Engineer: The target is a phage integrase SAM-like domain-containing protein from Bacillales.

Target sequence: MELAKGEGKELAHRGTTFADFFEHWIYLVKVNDVKETTFQNYVRTLGIVRNLFQDIQLKDLNDIVVQKKIDEYAKTHSRKTTHEVLRKIKTSLRDAYARGYIANDFARLVKTRGENPPK

Starting minibinder: DDFRFFLFFSEAGRVVRELVEADVRPSRDELKDEIADIYRKYFGNPGSPEDSEEFRNAARFLIRKYAYLAREKAAQ

Computed backbone of the complex, before any changes:
């Protein structure tokens, strides 16, 4: 099936936002519903993504932008909470890379810097 | 066709968010009908959207999302 690559380029061409991509990605992973609490956590994460990334387009996203947004979020949230949000973001971006929506697999360069520093 | 679905889903998701923000409270059937109208915009009208497993799955997800977001807003 070659639709994924062609559709990835089409999505990027039309200026798809990262938040809209992330919402669709949540649907893909949650279409076969699980526990209600798991569903609510994904919808809550979507709200966080929309607030942090706003209208930033998927094609303009890179590790520097993602790192800045996660660092901003980390100022008011624990490292554990920040890590869980970042993990979902990174998984969605690796899927975006695999589908051809983004040119580079930059998600691995982004780190968690929560308020619970290790000793 | 994944692209048409993405466009449909993005628009429907936006409508859900707008309804919650504006405190508009459709019935479950009214919300489903609104989602169905958006689905027809992207996929045409060869039959009822309810005949599509793709539509039924998406509508169920979006209706659950509306219900959760509306309850969360009411709790603020």
């Amino acid at each position: 099936m070659e639709l994924a690559k062609g559709e990835g380029k089409e999505l990027a061409h039309r200026g798809t936002t990262f938040a809209d991509f992330f919402e669709h990605w949540i649907y893909l992973v949650k279409v076969n519903d699980v526990k209600e609490t798991t569903f609510q956590n994904y919808v809550r994460t979507l709200g966080i993504v929309r607030n942090l990334f706003q209208d930033i387009q998927l094609k303009d996203l890179n590790d520097i932008v993602v790192q800045k947004k996660i660092d901003e979020y980390a100022k008011t949230h624990s490292r554990k909470t920040t890590h869980e949000v970042l993990r979902k973001i990174k998984t969605s971006l690796r899927d975006a890379y695999a589908r051809g929506y983004i040119a580079n697999d930059f998600a691995r360069l982004v780190k968690t810097r929560g308020e619970n520093p290790p000793k | 066709d994944d692209f048409r679905f993405f466009l449909f889903f993005s628009e429907a998701g936006r409508v859900v968010r707008e309804l919650v923000e504006a405190d508009v409270r459709p019935s479950r059937d009214e919300l489903k009908d609104e989602i169905a109208d958006i689905y027809r915009k992207y996929f045409g009208n060869p039959g009822s959207p309810e005949d599509s497993e793709e539509f039924r799955n998406a509508a169920r997800f979006l209706i659950r999302k509306y219900a959760y977001l509306a309850r969360e807003k009411a709790a603020q």

Analyst: All structures and binding outcomes here are computed, with no experiment behind them.

Engineer: Is S10M/E54L/R60Q expected to increase the binder's affinity?

Analyst: No, a large decrease is expected, with no reliable binding pose. Binder Ser10 and Glu54 only graze target Asp20 and Tyr27, respectively, and Arg60 has no steady partner. Such sparse contacts don't explain the loss. The starting design remains the baseline.

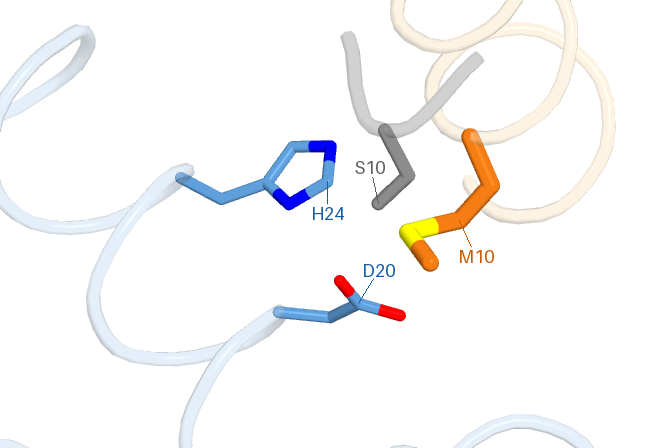
S10M near target Asp20 and His24, with the old side chain gray, the new one orange and target residues blue. The close-ups each come from a single predicted structure, whose polar contacts are dashed; the text goes by what most predictions agree on, which may be fewer bonds.

Engineer: Does the E72F variant bind more tightly or more loosely than the baseline?

Analyst: Much more loosely, by prediction, and it finds no dependable pose. Binder Glu72, on helix 3, only brushes target Arg44. The mutation exchanges an acid for a bulky ring beside that positive charge, but so faint a contact hardly accounts for the result.

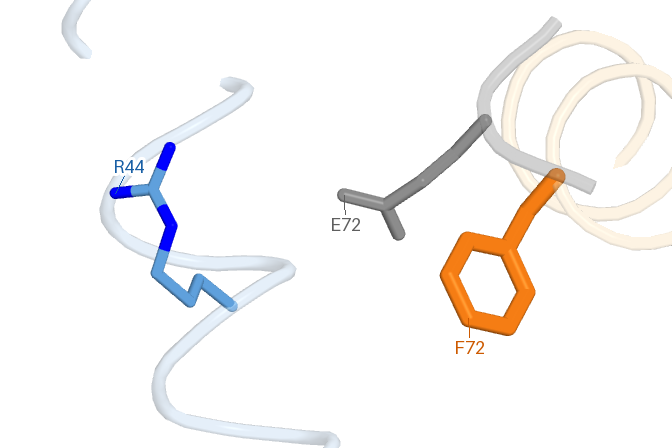
E72F beside target Arg44.

Engineer: Is binding preserved, improved or reduced following F6I/Y68N?

Analyst: Sharply reduced in the prediction, which leaves the pose uncertain. Binder Phe6, on helix 1, rests on target Leu11, Thr16, Asp20 and His24. Binder Tyr68, on helix 3, lies against target Gln40 and Val43 and hydrogen-bonds to Arg44. Both rings give way to smaller side chains, so lost packing at either site could be responsible.

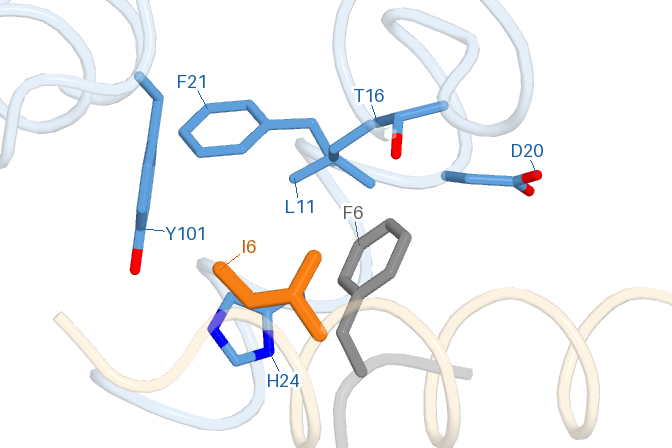
F6I among target Leu11, Thr16, Asp20, Phe21, His24 and Tyr101.

Engineer: Should F3M/Y68K/L69K raise affinity?

Analyst: No, a steep drop is predicted, without a settled pose. In the baseline, binder Phe3 meets target Leu11 and Arg14, while binder Tyr68 and Leu69 cover target Val43. Lysines would bring positive charge to that nonpolar spot and near target Arg44, a plausible but unproven cause.

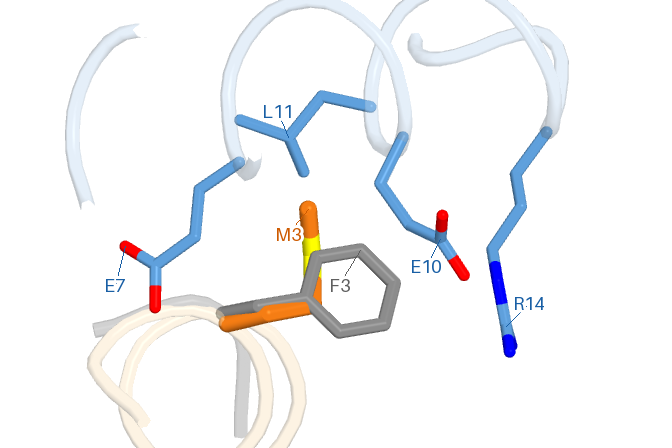
F3M near target Glu7, Glu10, Leu11 and Arg14, with the variant laid onto the earlier design's pose.

Engineer: Does F5L make binding tighter or looser?

Analyst: Looser, according to the prediction. Binder Phe5 spans target His24 and Tyr27, whereas leucine reaches only Tyr27. Binder Phe9 also loses target Glu23, although binder Ser10 gains a hydrogen bond to target Asp20. As this mutation comes alone, it suggests that a broad aromatic face suits those target rings better.

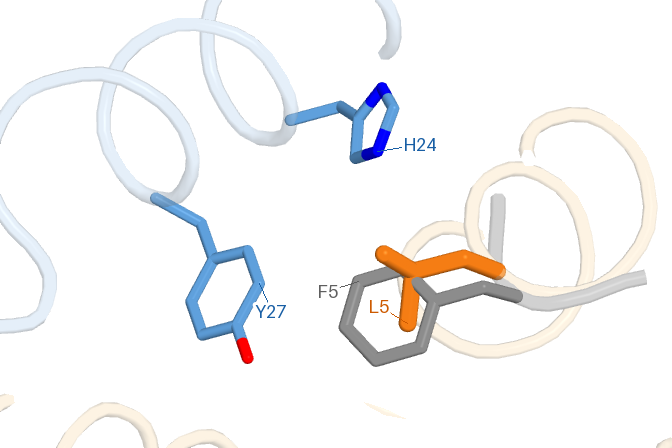
F5L beside target His24 and Tyr27.

Engineer: What happens to binding after F3Y/F5E/R64M?

Analyst: It is predicted to fall greatly, and no convincing pose emerges. Binder Phe3 gains a hydroxyl, and an acid replaces the Phe5 ring. Methionine cannot reproduce the salt bridge to target Glu36 made by binder Arg64, which also leans on target Phe39. The blame cannot be divided among them.

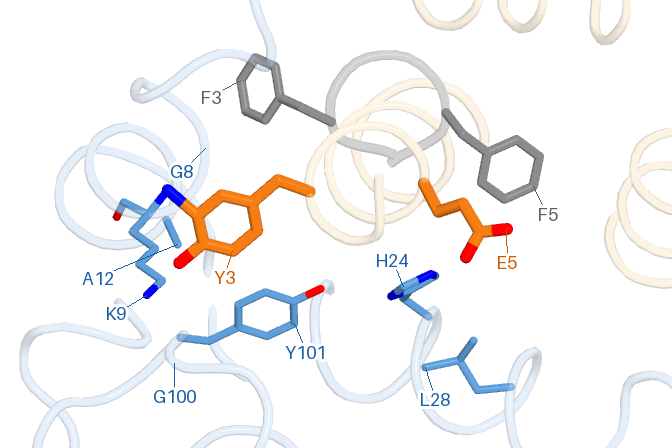
F3Y/F5E with target Gly8, Lys9, Ala12, His24, Leu28, Gly100 and Tyr101.

Engineer: Is an affinity gain expected from Y68L/E72D?

Analyst: No, essentially no change is expected. Binder Leu68 gives up the hydrogen bond to target Arg44, but keeps Gln40 and Val43 and adds Phe39. The shorter binder Asp72 has no steady contact, and binder Asn57 picks up target Tyr27. The hydrogen bond thus seems dispensable when packing takes its place. The baseline is still the starting design.

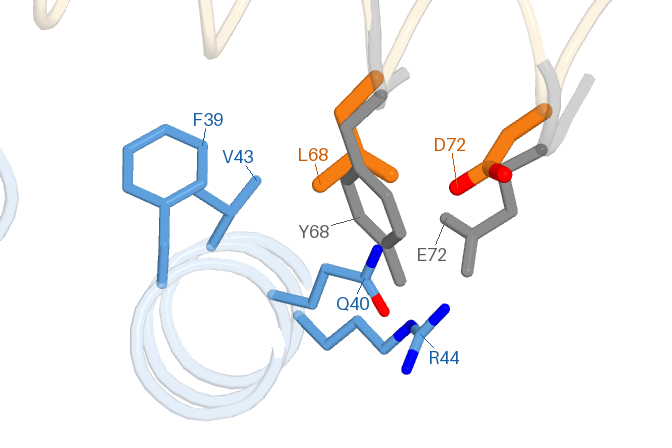
Y68L/E72D beside target Phe39, Gln40, Val43 and Arg44.

Engineer: Would F6H/A58R hold the target more tightly or more loosely?

Analyst: Far more loosely in the model, with no trustworthy pose. Histidine is smaller and more polar than binder Phe6, and may fill its site poorly. Binder Ala58 sits against target Tyr27, where a long, charged arginine may not fit. Either could be enough.

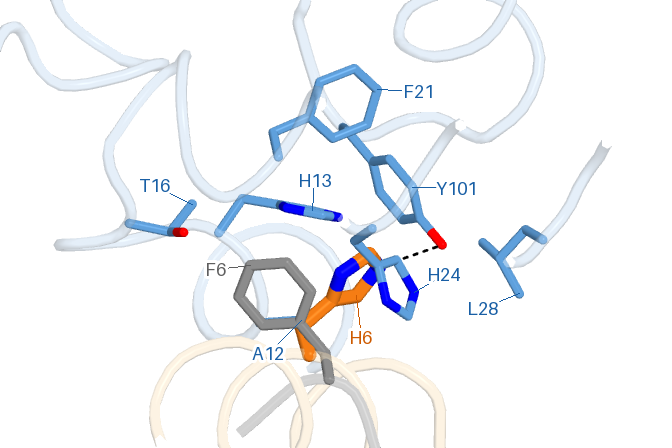
F6H among target Ala12, His13, Thr16, Phe21, His24, Leu28 and Tyr101.

Engineer: Does S10T preserve, improve or reduce binding?

Analyst: It improves predicted binding. Where binder Ser10 only skims target Asp20, threonine packs against it, and binder Asn57 gains contact with target Tyr27. The extra methyl group probably fills a small gap while keeping a hydroxyl near the acid. S10T enters the baseline.

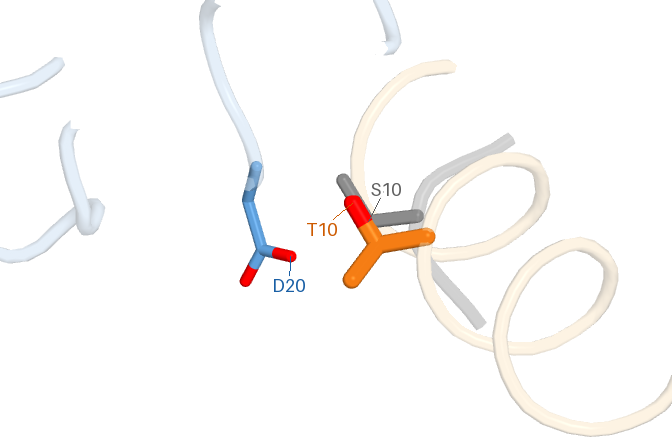
S10T beside target Asp20.

Engineer: Is F9H/N57Y likely to increase affinity?

Analyst: No, a large decrease is expected, and the pose becomes unreliable. Binder Phe9 lies across target Glu23, His24 and Tyr27, and binder Asn57 touches target Tyr27 and Val31. A more polar ring at one site or extra bulk at the other might disturb the packing around their shared partner.

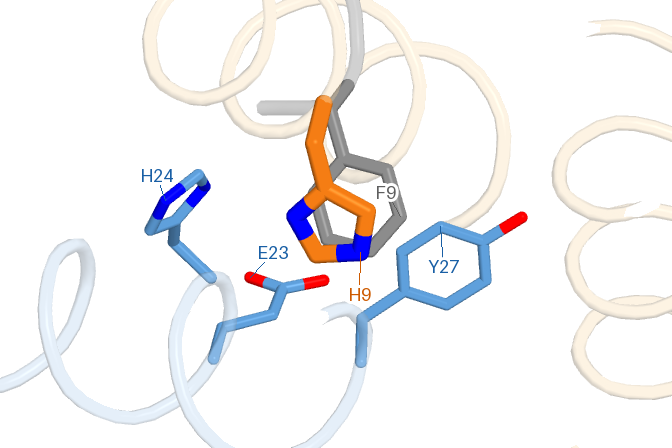
F9H beside target Glu23, His24 and Tyr27.

Engineer: With K65L/Y68F, is binding tighter or looser than the baseline's?

Analyst: Tighter, as modelled. Binder Leu65 keeps target Val43 but gives up lysine's salt bridge to Glu23. Binder Phe68 still covers target Gln40 and Val43, and now packs against Arg44 instead of hydrogen-bonding to it.

Elsewhere, binder Glu72 forms a salt bridge with target Arg44, and binder Phe61 and Arg64 reach target Asn32, the arginine through a backbone hydrogen bond. Binder Leu69 slips off target Val43. That patch seems to suit less polar neighbors, though neither mutation can be credited alone. Both join the baseline.

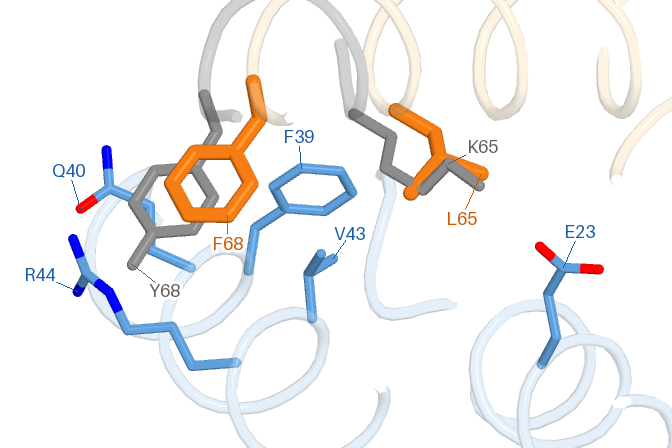
K65L/Y68F with target Glu23, Phe39, Gln40, Val43 and Arg44.

Engineer: How does binding fare following F3M/R64Y/F68L?

Analyst: It is greatly reduced in the prediction. Binder Tyr64 rests on target Glu36 and Phe39, but loses arginine's salt bridge to Glu36 and its hydrogen bonds to the backbone of Asn32 and Val34. Binder Phe61 also leaves target Asn32.

Binder Leu68 trades target Arg44 for Phe39, and binder Met3 just grazes target Ala12, where Phe3 had no steady contact in this baseline. Since Leu68 is tolerated alongside E72D, losing the arginine is my main suspect.

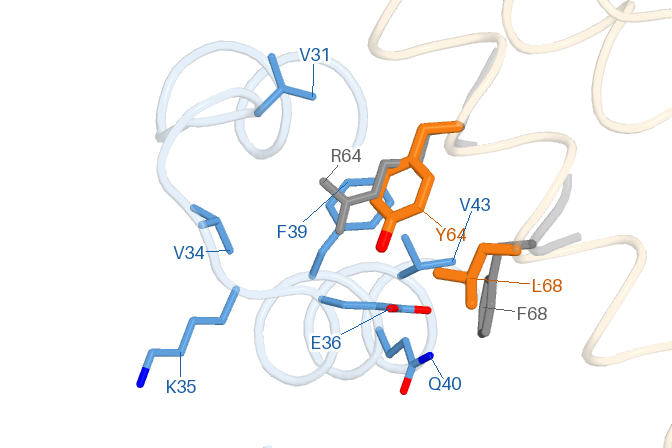
R64Y/F68L with target Val31, Val34, Lys35, Glu36, Phe39, Gln40 and Val43.

Engineer: Do you expect higher affinity from F5I/R64E?

Analyst: No, much lower affinity is expected. Binder Ile5 keeps target His24 but loses Tyr27. Binder Glu64 pairs with target Lys30, abandoning Glu36, Phe39 and the backbone hydrogen bonds, perhaps because Glu36 repels it. Binder Phe61 shifts from target Asn32 to Lys30, while binder Phe9 and Asn57 lose target Glu23 and Tyr27, respectively. The new salt bridge apparently cannot offset all that.

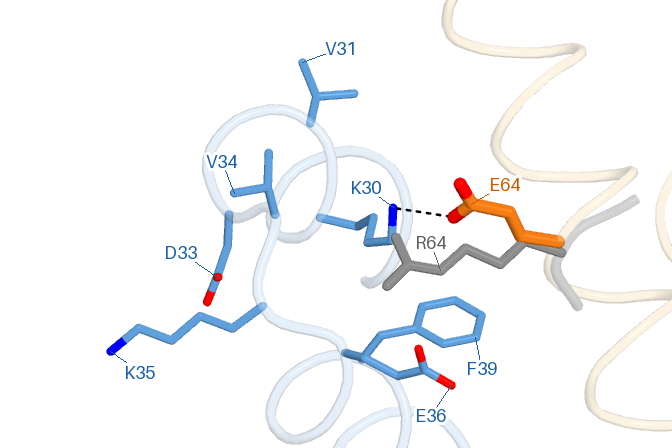
R64E with target Lys30, Val31, Asp33, Val34, Lys35, Glu36 and Phe39.

Engineer: Does the K32R/F68T/E72F variant bind more tightly or more loosely?

Analyst: More tightly, the prediction says. Binder Thr68 sits against target Phe39, Gln40 and Val43, while binder Phe72 trades the salt bridge to Arg44 for packing on Gln40, Val43 and Arg44. Binder Leu69 regains target Val43, though binder Arg64 loses its bond to target Asn32. Binder position 32, on helix 2, has no steady contact before or after.

In the earlier trial of E72F alone, its neighbor is the bulky Tyr68. A small residue at 68 may make room for the ring, though that pairing is not isolated. All these mutations are carried forward.

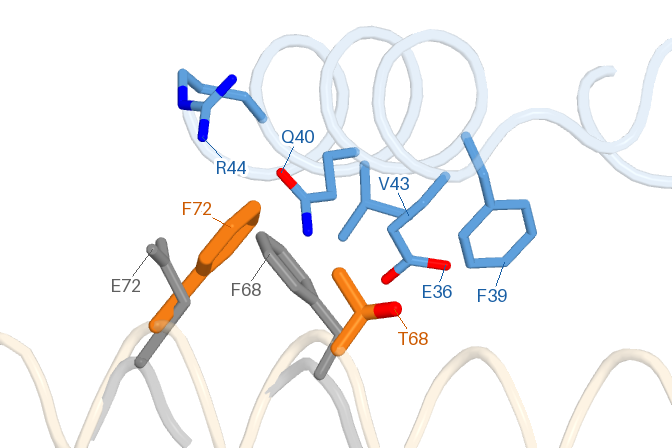
F68T/E72F with target Glu36, Phe39, Gln40, Val43 and Arg44.

Engineer: Is binding maintained, improved or reduced with F9L/G13L/N57T?

Analyst: Reduced, by prediction. Binder Leu9 holds target His24 and Tyr27 but loses Glu23. Binder Leu13 packs against target Glu23 and His24, where glycine only brushed Glu23, and binder Thr57 merely grazes target Tyr27, Val31 and Asn32.

Despite new contacts from binder Thr10 and Phe61, established ones go: binder Phe5 leaves target His24, Thr10 leaves Asp20, and Thr68 leaves Phe39. The added bulk at 13 may displace its neighbors, so the baseline stands.

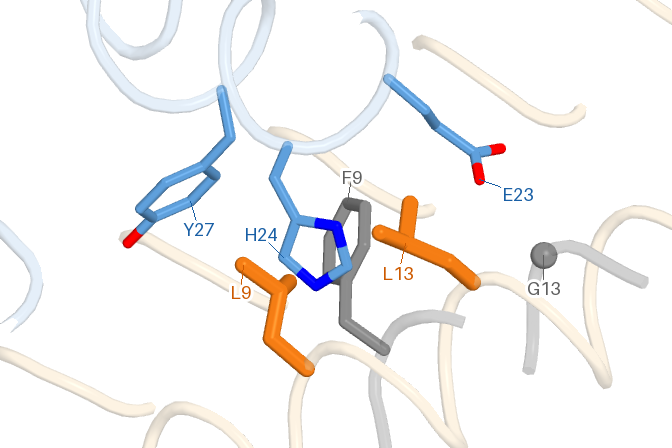
F9L/G13L beside target Glu23, His24 and Tyr27.

Engineer: Is E54D expected to increase affinity?

Analyst: No, it is expected to stay about level. Either acid at binder position 54 only skims target Tyr27, so shortening it while keeping the charge probably matters little. The baseline keeps Glu54.

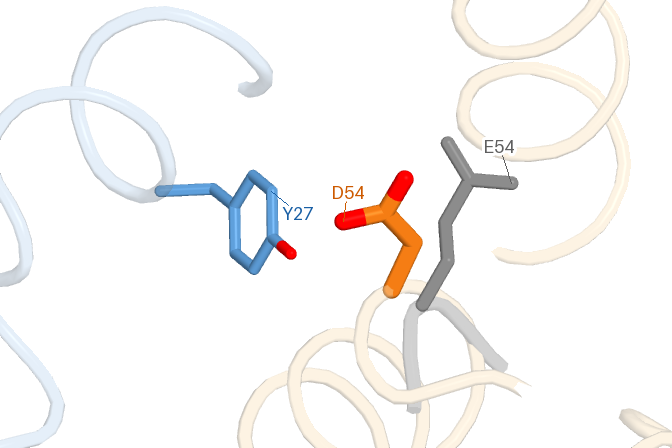
E54D near target Tyr27.

Engineer: Would F6N/R64Q tighten or loosen binding?

Analyst: Loosen it greatly, in the prediction, leaving no credible pose. In this baseline, binder Phe6 nestles against target His13, Thr16 and His24, while binder Arg64 engages target Glu36, Phe39 and the Val34 backbone. Asparagine lacks the broad ring and glutamine lacks the charge, so both anchors may suffer.

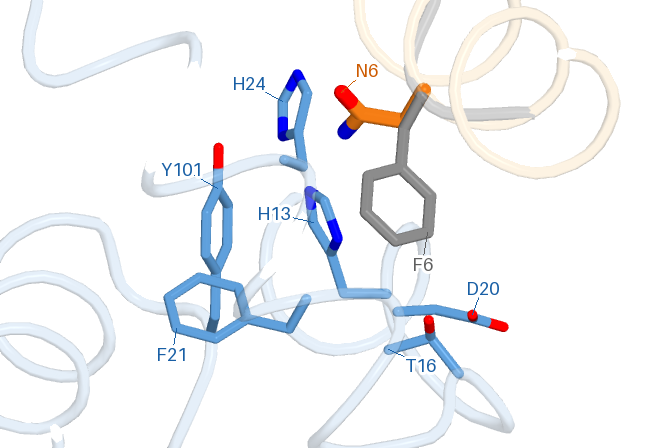
F6N among target His13, Thr16, Asp20, Phe21, His24 and Tyr101, with the variant laid onto the earlier design's pose.

Engineer: Which design comes out best overall?

Analyst: The one carrying S10T/K32R/K65L/Y68T/E72F. Its predicted binding is far better than the starting design's, and its interface is modelled with confidence.

Final sequence: DDFRFFLFFTEAGRVVRELVEADVRPSRDELRDEIADIYRKYFGNPGSPEDSEEFRNAARFLIRLYATLARFKAAQ

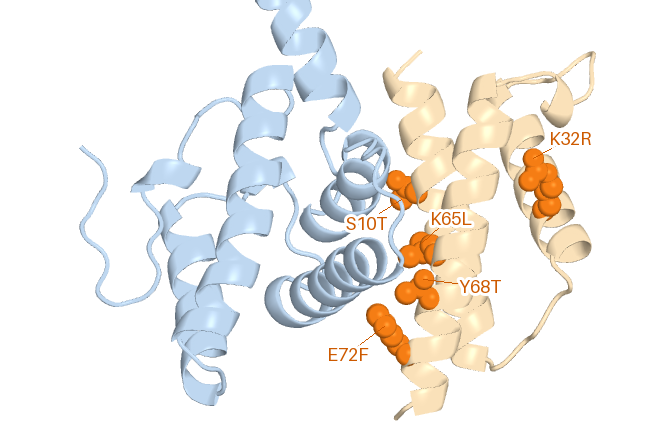
The whole final complex, with the target pale blue, the binder pale orange and side chains that differ from the start as orange spheres.

Engineer: What does this target want from a binder?

Analyst: On binder helix 1, the predictions favor phenylalanines at 5, 6 and 9, clustered around target His24 and Tyr27, although only Phe5 is tested alone. They favor threonine at 10 against target Asp20. Binder Arg17, never varied, forms salt bridges with target Asp20 and Glu23.

On binder helix 3, the favored design has Asn57, Ala58 and Phe61 against target Tyr27, and Arg64 pairing with target Glu36 and the Val34 backbone. Binder Arg71 also pairs with Glu36. Around target Val43, the predictions favor uncharged packing: leucines at 65 and 69, and a compact Thr68 beside an aromatic Phe72.

They argue against shrinking the helix 1 rings or making them polar, putting lysines at 68 and 69, and placing Phe72 beside Tyr68. Every variant lacking Arg64 also fares far worse, though always with other mutations present, so keeping that arginine is the safer choice.